The starting design is a 77-residue minibinder that lays its second and third helices against the target, a DUF6968 domain-containing protein. Structures and outcomes alike are computed, so every effect on binding is a prediction from models.

Target sequence: MQADRLGKPLFTRTYHYGDGRKLVVRIWNPNKTQAPMFCWYQMGDGSLQRVPGVDPLGALFTAMRAIEMHLSYIRKNTDKELHWKGALPEGELGLPTFYPNDEKKD

Starting binder sequence: SKKEFEKLKAELKELLEKLDEIGKKNDIVKRFTRILKNQAEIIIKSGSVEVLREFVEWVRNVLKFVEKQEAEKEARQ

Structure prediction before any mutation:
Amino acid sequence: MQADRLGKPLFTRTYHYGDGRKLVVRIWNPNKTQAPMFCWYQMGDGSLQRVPGVDPLGALFTAMRAIEMHLSYIRKNTDKELHWKGALPEGELGLPTFYPNDEKKD
Amino acid sequence: SKKEFEKLKAELKELLEKLDEIGKKNDIVKRFTRILKNQAEIIIKSGSVEVLREFVEWVRNVLKFVEKQEAEKEARQ
């Protein structure tokens, strides 16, 4: 499926590589009618992805965590300067870290 | 069908076990796998074969992405 068939993204956010190039993350409104609910998202010019859920919020939550994982991999493996301009604290990617603050807890 | 549901659960278990192994050496994957396990429980409890099928397909793609990232990391070392 091509992104233009989904209409306008509900949310966008721009990240920057160290050299100033942009990585635009797009999230579309989750399906609201029947399960499986899908949250579609796109990392820059990459392929369109869809995340299923039993409800729209679950799909959205999972999609945001998948985006965070992808950004973390870019930072680790490709460009450690990848950043969200103006983030506070500096270096934050600004996505949910559900099960947060407990990386040392299990 | 119930037979398909059980087959999908078994496949999902195998996928999550592979992600767990990677997560032992990679905190990014460890944290994400924890999320996937929680979502897996919710989806399985819902009883929807349709949602489970789509979730398994998506997790399969996640594993492929993660394996590619790990292979590229090892090639650089």
């Amino acid at each position: 499926m091509q992104a233009d068939r989904l209409g306008k993204p509900l949310f966008t956010r721009t990240y920057h590589y160290g050299d100033g190039r942009k990585l635009v993350v797009r999230i579309w409104n989750p399906n609201k009618t029947q399960a499986p609910m899908f949250c579609w998202y796109q990392m820059g010019d990459g392929s369109l992805q869809r995340v299923p859920g039993v409800d729209p919020l679950g799909a959205l939550f999972t999609a945001m965590r998948a985006i965070e994982m992808h950004l973390s991999y870019i930072r680790k493996n490709t460009d450690k300067e990848l950043h969200w301009k103006g983030a506070l604290p500096e270096g934050e990617l600004g996505l949910p870290t559900f099960y947060p603050n407990d990386e040392k807890k299990d | 069908s119930k037979k398909e549901f059980e087959k999908l659960k078994a496949e999902l278990k195998e996928l999550l076990e592979k992600l767990d192994e990677i997560g032992k050496k990679n905190d990014i994957v460890k944290r994400f796998t924890r999320i996937l396990k929680n979502q897996a429980e919710i989806i399985i409890k819902s009883g929807s074969v349709e949602v489970l099928r789509e979730f398994v397909e998506w997790v399969r793609n996640v594993l492929k992405f993660v394996e590619k990232q790990e292979a590229e990391k090892e090639a650089r070392q």

Binder I28, F32 and F65 cover a target helix around M69, while binder E54, F55 and W58 gather around P52 on a target strand. Binder R31 and E54 form salt bridges with target E68 and R50, respectively. All mutations are in the binder, and each mutant is compared with the baseline, the best design so far.

With R31->Y and R76->L, predicted affinity decreases sharply, and the mutant cannot be placed reliably on the target. Tyrosine lacks the charge that paired with target E68, and leucine's side chain cannot hydrogen-bond to the backbone of target N77. Either loss could matter.

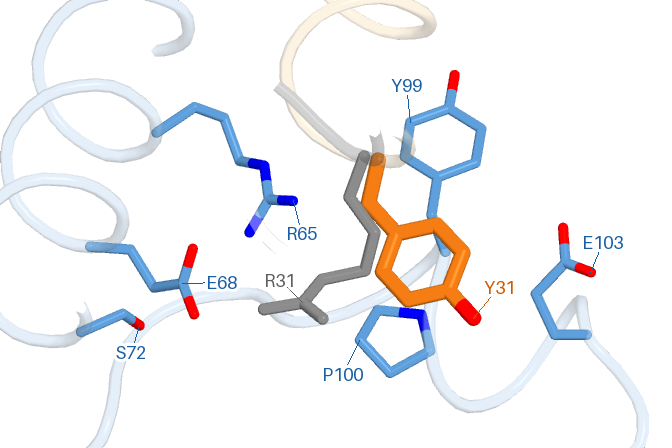
R31->Y is shown with target R65, E68 and Y99, with the old side chain gray, the new one orange and target residues blue. Here and below, any dashes link polar atoms that lie close in one sampled model; the discussion ignores those that don't recur across predictions.

Combining F32->L and R76->N also brings a large decrease in predicted affinity and an uncertain binding mode. Leucine may cover less of target R65, A66 and M69 than the ring did, and asparagine may fall short of target N77.

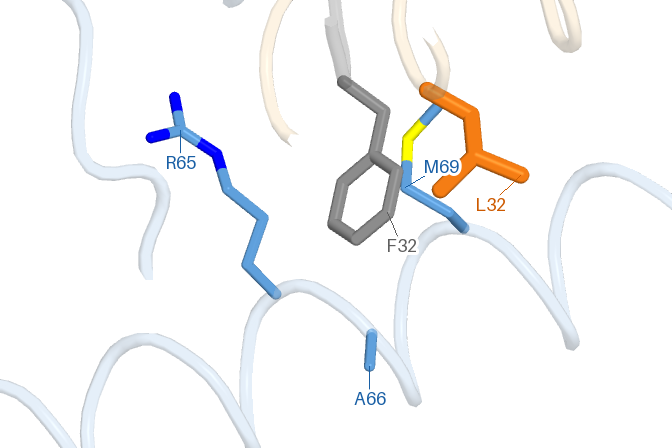
F32->L is shown with target R65, A66 and M69.

For W58->G with F65->Y, predicted affinity decreases steeply, leaving no dependable model of the complex. Glycine removes the side chain that spanned target V51, P52, T62 and A66, and tends to destabilize helices. The tyrosine only adds a hydroxyl beside target M69, H70 and Y73.

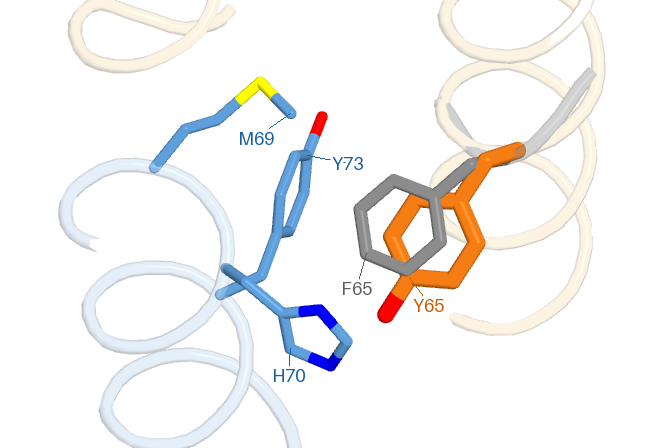
F65->Y, laid onto the earlier design's pose, is shown with target M69, H70 and Y73.

E54->D and E70->L together greatly decrease predicted affinity, and the binder's position is unresolved. Aspartate keeps the charge but may be too short to reach target R50 while lying against P36, F38 and P52. Leucine gives up the hydrogen bond to target Y73.

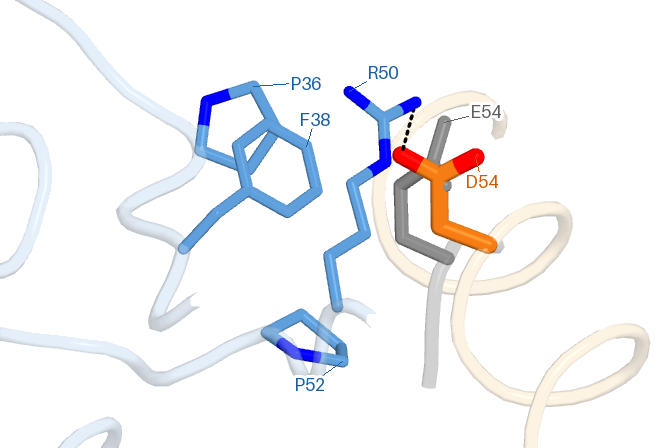
E54->D is shown with target P36, F38, R50 and P52.

The mutant carrying N26->V and Q69->Y shows a large decrease in predicted affinity, again without a trustworthy placement. It replaces the two amides that hydrogen-bonded to target Y73 and N77, which may have helped anchor this end of the interface.

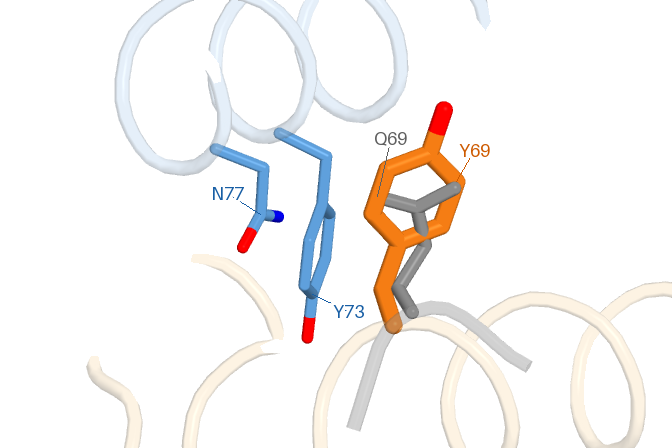
Q69->Y is shown with target Y73 and N77.

With I35->V and F65->Y, predicted affinity increases. Valine still touches target R65, and tyrosine keeps the ring against target M69, H70 and Y73. New contacts appear elsewhere, from binder I43 and V51 to target V54 and from binder K73 to target K76, suggesting a subtle change in fit. Since Y65 is tolerated here, glycine was the likelier problem in the earlier pair. Both mutations enter the baseline.

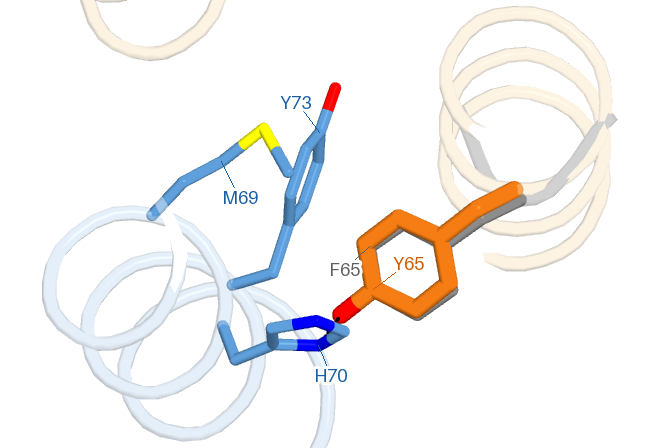
F65->Y is shown with target M69, H70 and Y73.

Predicted affinity decreases substantially with F55->L and Y65->R. Leucine only grazes target P52, and arginine leaves target M69 and Y73, merely brushing Q49 and H70. Both sites appear to benefit from a broad aromatic face.

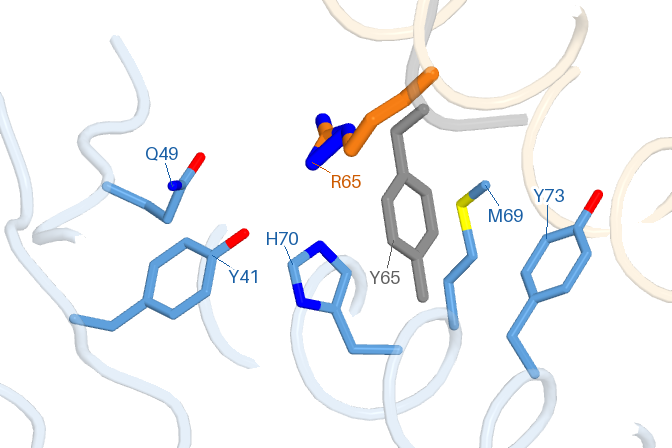
Y65->R is shown with target Y41, Q49, M69, H70 and Y73.

Introducing K30->R and W58->Y increases predicted affinity. Arginine comes just within reach of target E103, where lysine had no steady partner. Tyrosine keeps target V51 and P52, gives up T62 and A66, and gains R50 and a hydrogen bond to Y41. Binder F32 and V35 now reach target T62, perhaps because the smaller ring makes room. The pair joins the baseline, though the two contributions cannot be separated.

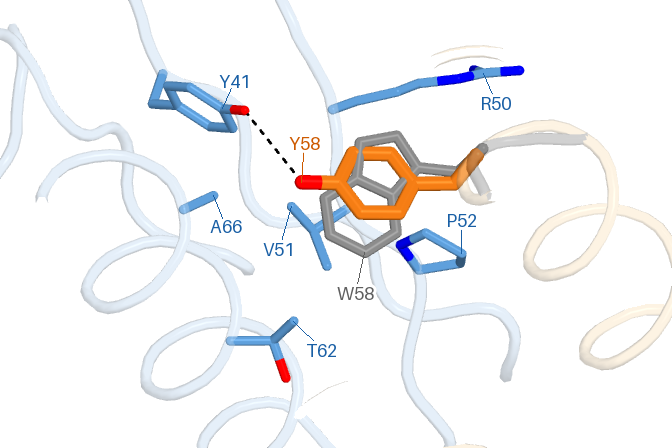
W58->Y is shown with target Y41, R50, V51, P52, T62 and A66.

N38->R with E70->S decreases predicted affinity by a wide margin. Residue 38 has no steady target partner before or after, while the short serine loses the hydrogen bond to target Y73. Neighboring binder Q69 also loses its backbone hydrogen bond to target N77, suggesting that this end loosens.

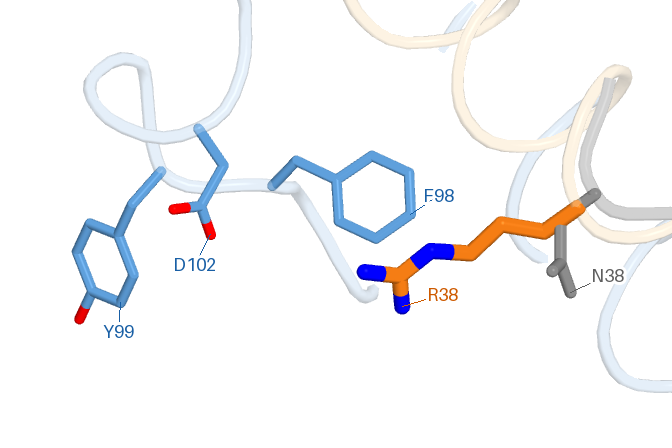
N38->R is shown with target F98, Y99 and D102.

For I42->M and V51->Y, the decrease in predicted affinity is large. Methionine makes fuller contact with target V54, and tyrosine hydrogen-bonds to the backbone of that residue while losing target G53. Far away, binder Q69 loses its hydrogen bonds to target N77. The added bulk may tilt the binder, trading distant contacts for local ones.

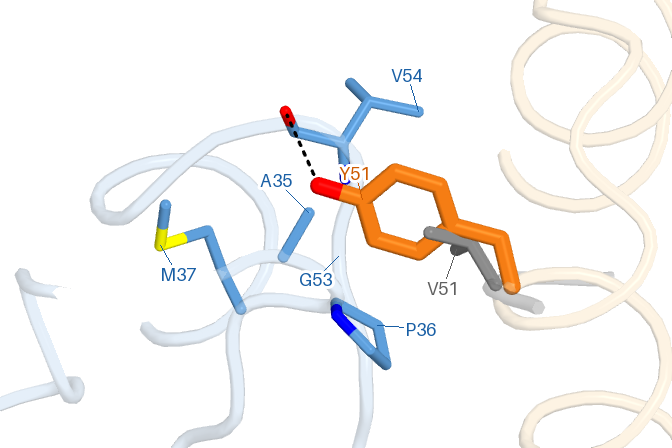
V51->Y is shown with target A35, P36, G53 and V54.

Pairing Q39->R with Y58->F decreases predicted affinity considerably. Arginine settles against target G58 and F61, but phenylalanine loses target R50 and the hydrogen bond to Y41. Binder F32 and V35 also leave target T62. Either the missing hydroxyl or crowding by arginine could be responsible.

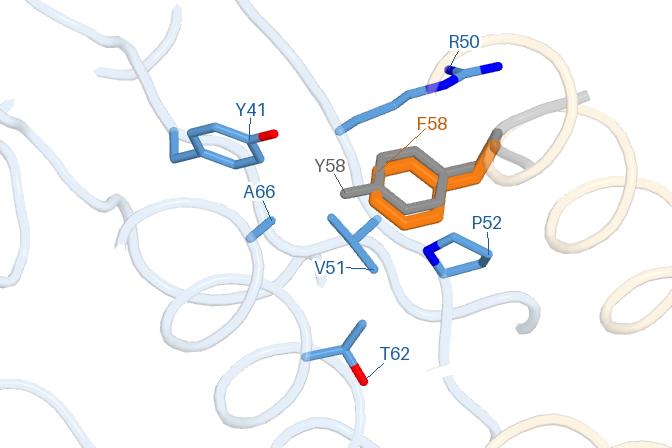
Y58->F is shown with target Y41, R50, V51, P52 and T62.

With R34->W and Y58->V, predicted affinity decreases heavily. Tryptophan exchanges glancing contacts with target Y99, D102 and E103 for contact with P100. Valine reaches only target V51, losing Y41, R50 and P52, so it is probably too small for this site.

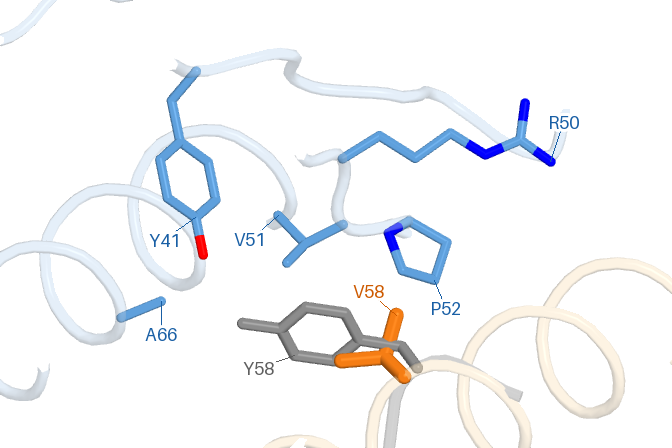
Y58->V is shown with target Y41, R50, V51 and P52.

A large decrease in predicted affinity follows I28->W and Q69->L. Tryptophan keeps target M69 and Y73 but loses S72 and K76, and the hydrogen bonds from residue 69 to target N77 disappear. Binder N26, V29 and Y65 all lose target Y73, as though the bulky ring wedges the surfaces apart.

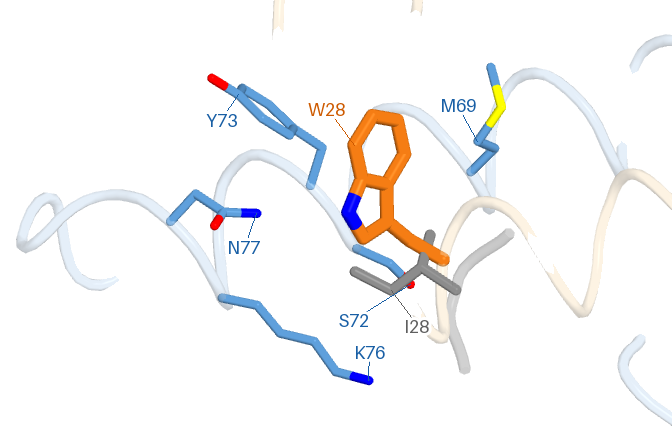
I28->W is shown with target M69, S72, Y73, K76 and N77.

When I28->W is paired with L36->Y, predicted affinity decreases greatly and no reliable arrangement emerges. Binder L36 only skimmed target T62, and may have little room for a ring. Two unfavorable mutants now share W28, which implicates it without isolating it.

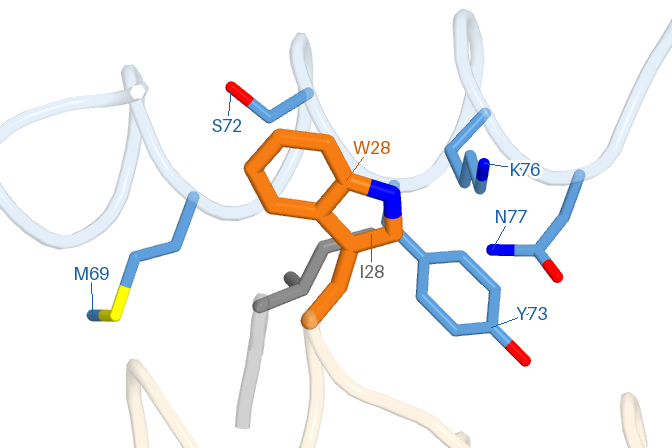
I28->W is shown with target M69, S72, Y73 and K76.

E50->A together with K73->R increases predicted affinity. The small, helix-favoring alanine rests against target P36, which glutamate hardly reached, and likely suits that nonpolar ring better. Arginine, like lysine, lies against target K76 despite their shared charge, so the contacts reveal no advantage for it. Binder E70 gains contact with target Y73. Binder Y58 loses its hydrogen bond to target Y41, suggesting that this bond is dispensable. Both mutations are carried forward.

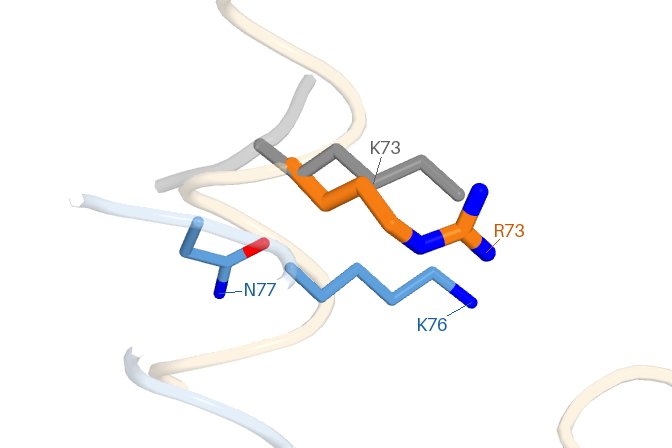
K73->R is shown with target K76 and N77.

Predicted affinity decreases strongly with R31->Q and Y65->R. Glutamine escapes the nearby positive charge of target R65 and touches Y99, but forfeits the salt bridge to E68 and a hydrogen bond to S72. The new arginine hydrogen-bonds to target Q49 and abandons M69, H70 and Y73, which probably outweighs the gain.

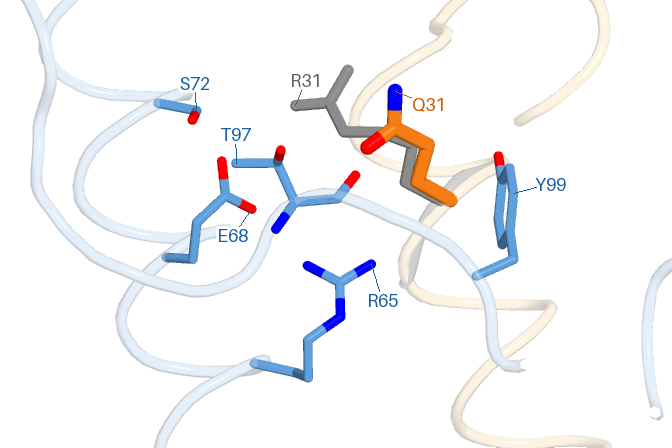
R31->Q is shown with target R65, E68, S72 and Y99.

The combination of F32->L and Q39->S produces a large decrease in predicted affinity. Leucine holds target R65 and M69 but loses T62 and A66, and binder R34, V35 and N38 all part from target F98. A new hydrogen bond from serine to target T62 apparently cannot make up for the reduced packing.

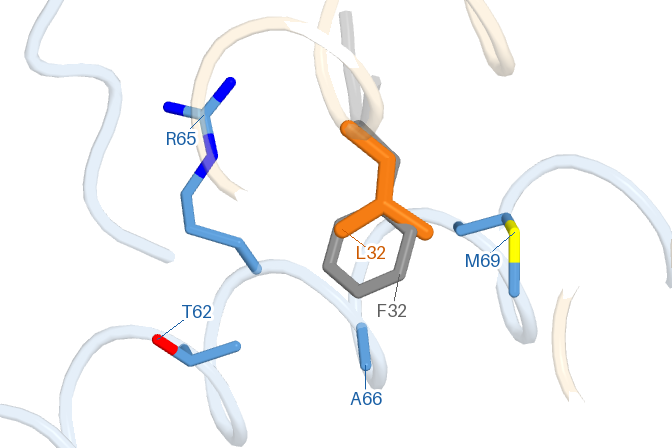
F32->L is shown with target T62, R65, A66 and M69.

With E54->M and Y58->W, predicted affinity decreases markedly. Methionine touches the same target residues but cannot form the salt bridge to R50. Tryptophan regains target T62 and A66 and hydrogen-bonds to Y41, while losing R50 and P52. Binder R31 separates from target E68 and S72, and binder I28 from target M69, suggesting a displaced second helix.

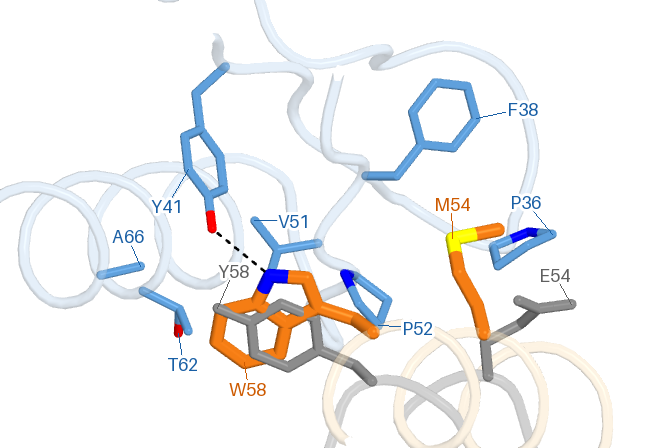
Y58->W and E54->M are shown with target P36, F38, Y41, V51, P52, T62 and A66.

For A50->P with E70->N, predicted affinity decreases, though less steeply. Proline keeps contact with target P36 but constrains the backbone. Asparagine retains the hydrogen bond to target Y73 without lying against its ring, probably because it is shorter. The bond from binder Y58 to target Y41 returns, while contacts with target F98 are lost.

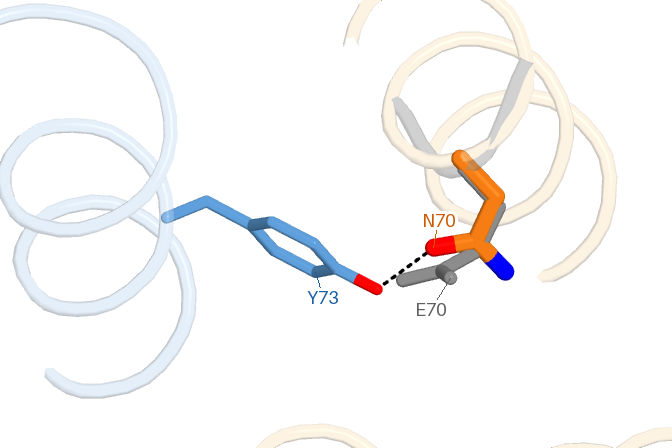
E70->N is shown with target Y73.

The best design therefore carries K30->R, I35->V, E50->A, W58->Y, F65->Y and K73->R. Its predicted affinity is far higher than that of the start, and its interface is modeled with confidence.

Final binder sequence: SKKEFEKLKAELKELLEKLDEIGKKNDIVRRFTRVLKNQAEIIIKSGSVAVLREFVEYVRNVLKYVEKQEAEREARQ

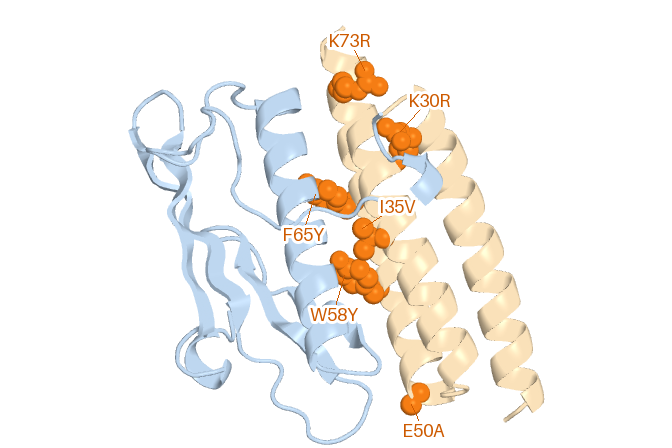
The final complex is shown with the target pale blue, the binder pale orange and the side chains that differ from the start as orange spheres.

Although paired mutations leave individual roles inferred, the predictions favor aromatic rings at four binder positions: F32 over target T62, R65, A66 and M69; F55 against target P52; Y58 along target R50, V51 and P52; and Y65 against target M69, H70 and Y73. Smaller nonpolar side chains suit the flanks, with binder I28 near target Y73, V35 near target F98, and A50 and V51 near target P36.

Around this core, the models favor charged side chains with enough reach: binder R31 for target E68, E54 for target R50, and R30 and R34 for target E103. Binder N26, Q69, E70 and R76 supply hydrogen bonds to target Y73 and N77. The predictions weigh against replacing the core rings with small or charged residues, adding bulky rings at binder positions 28 or 51, and shortening or neutralizing the salt-bridge partners at 31 and 54. A new local contact is a poor trade when established contacts elsewhere are lost.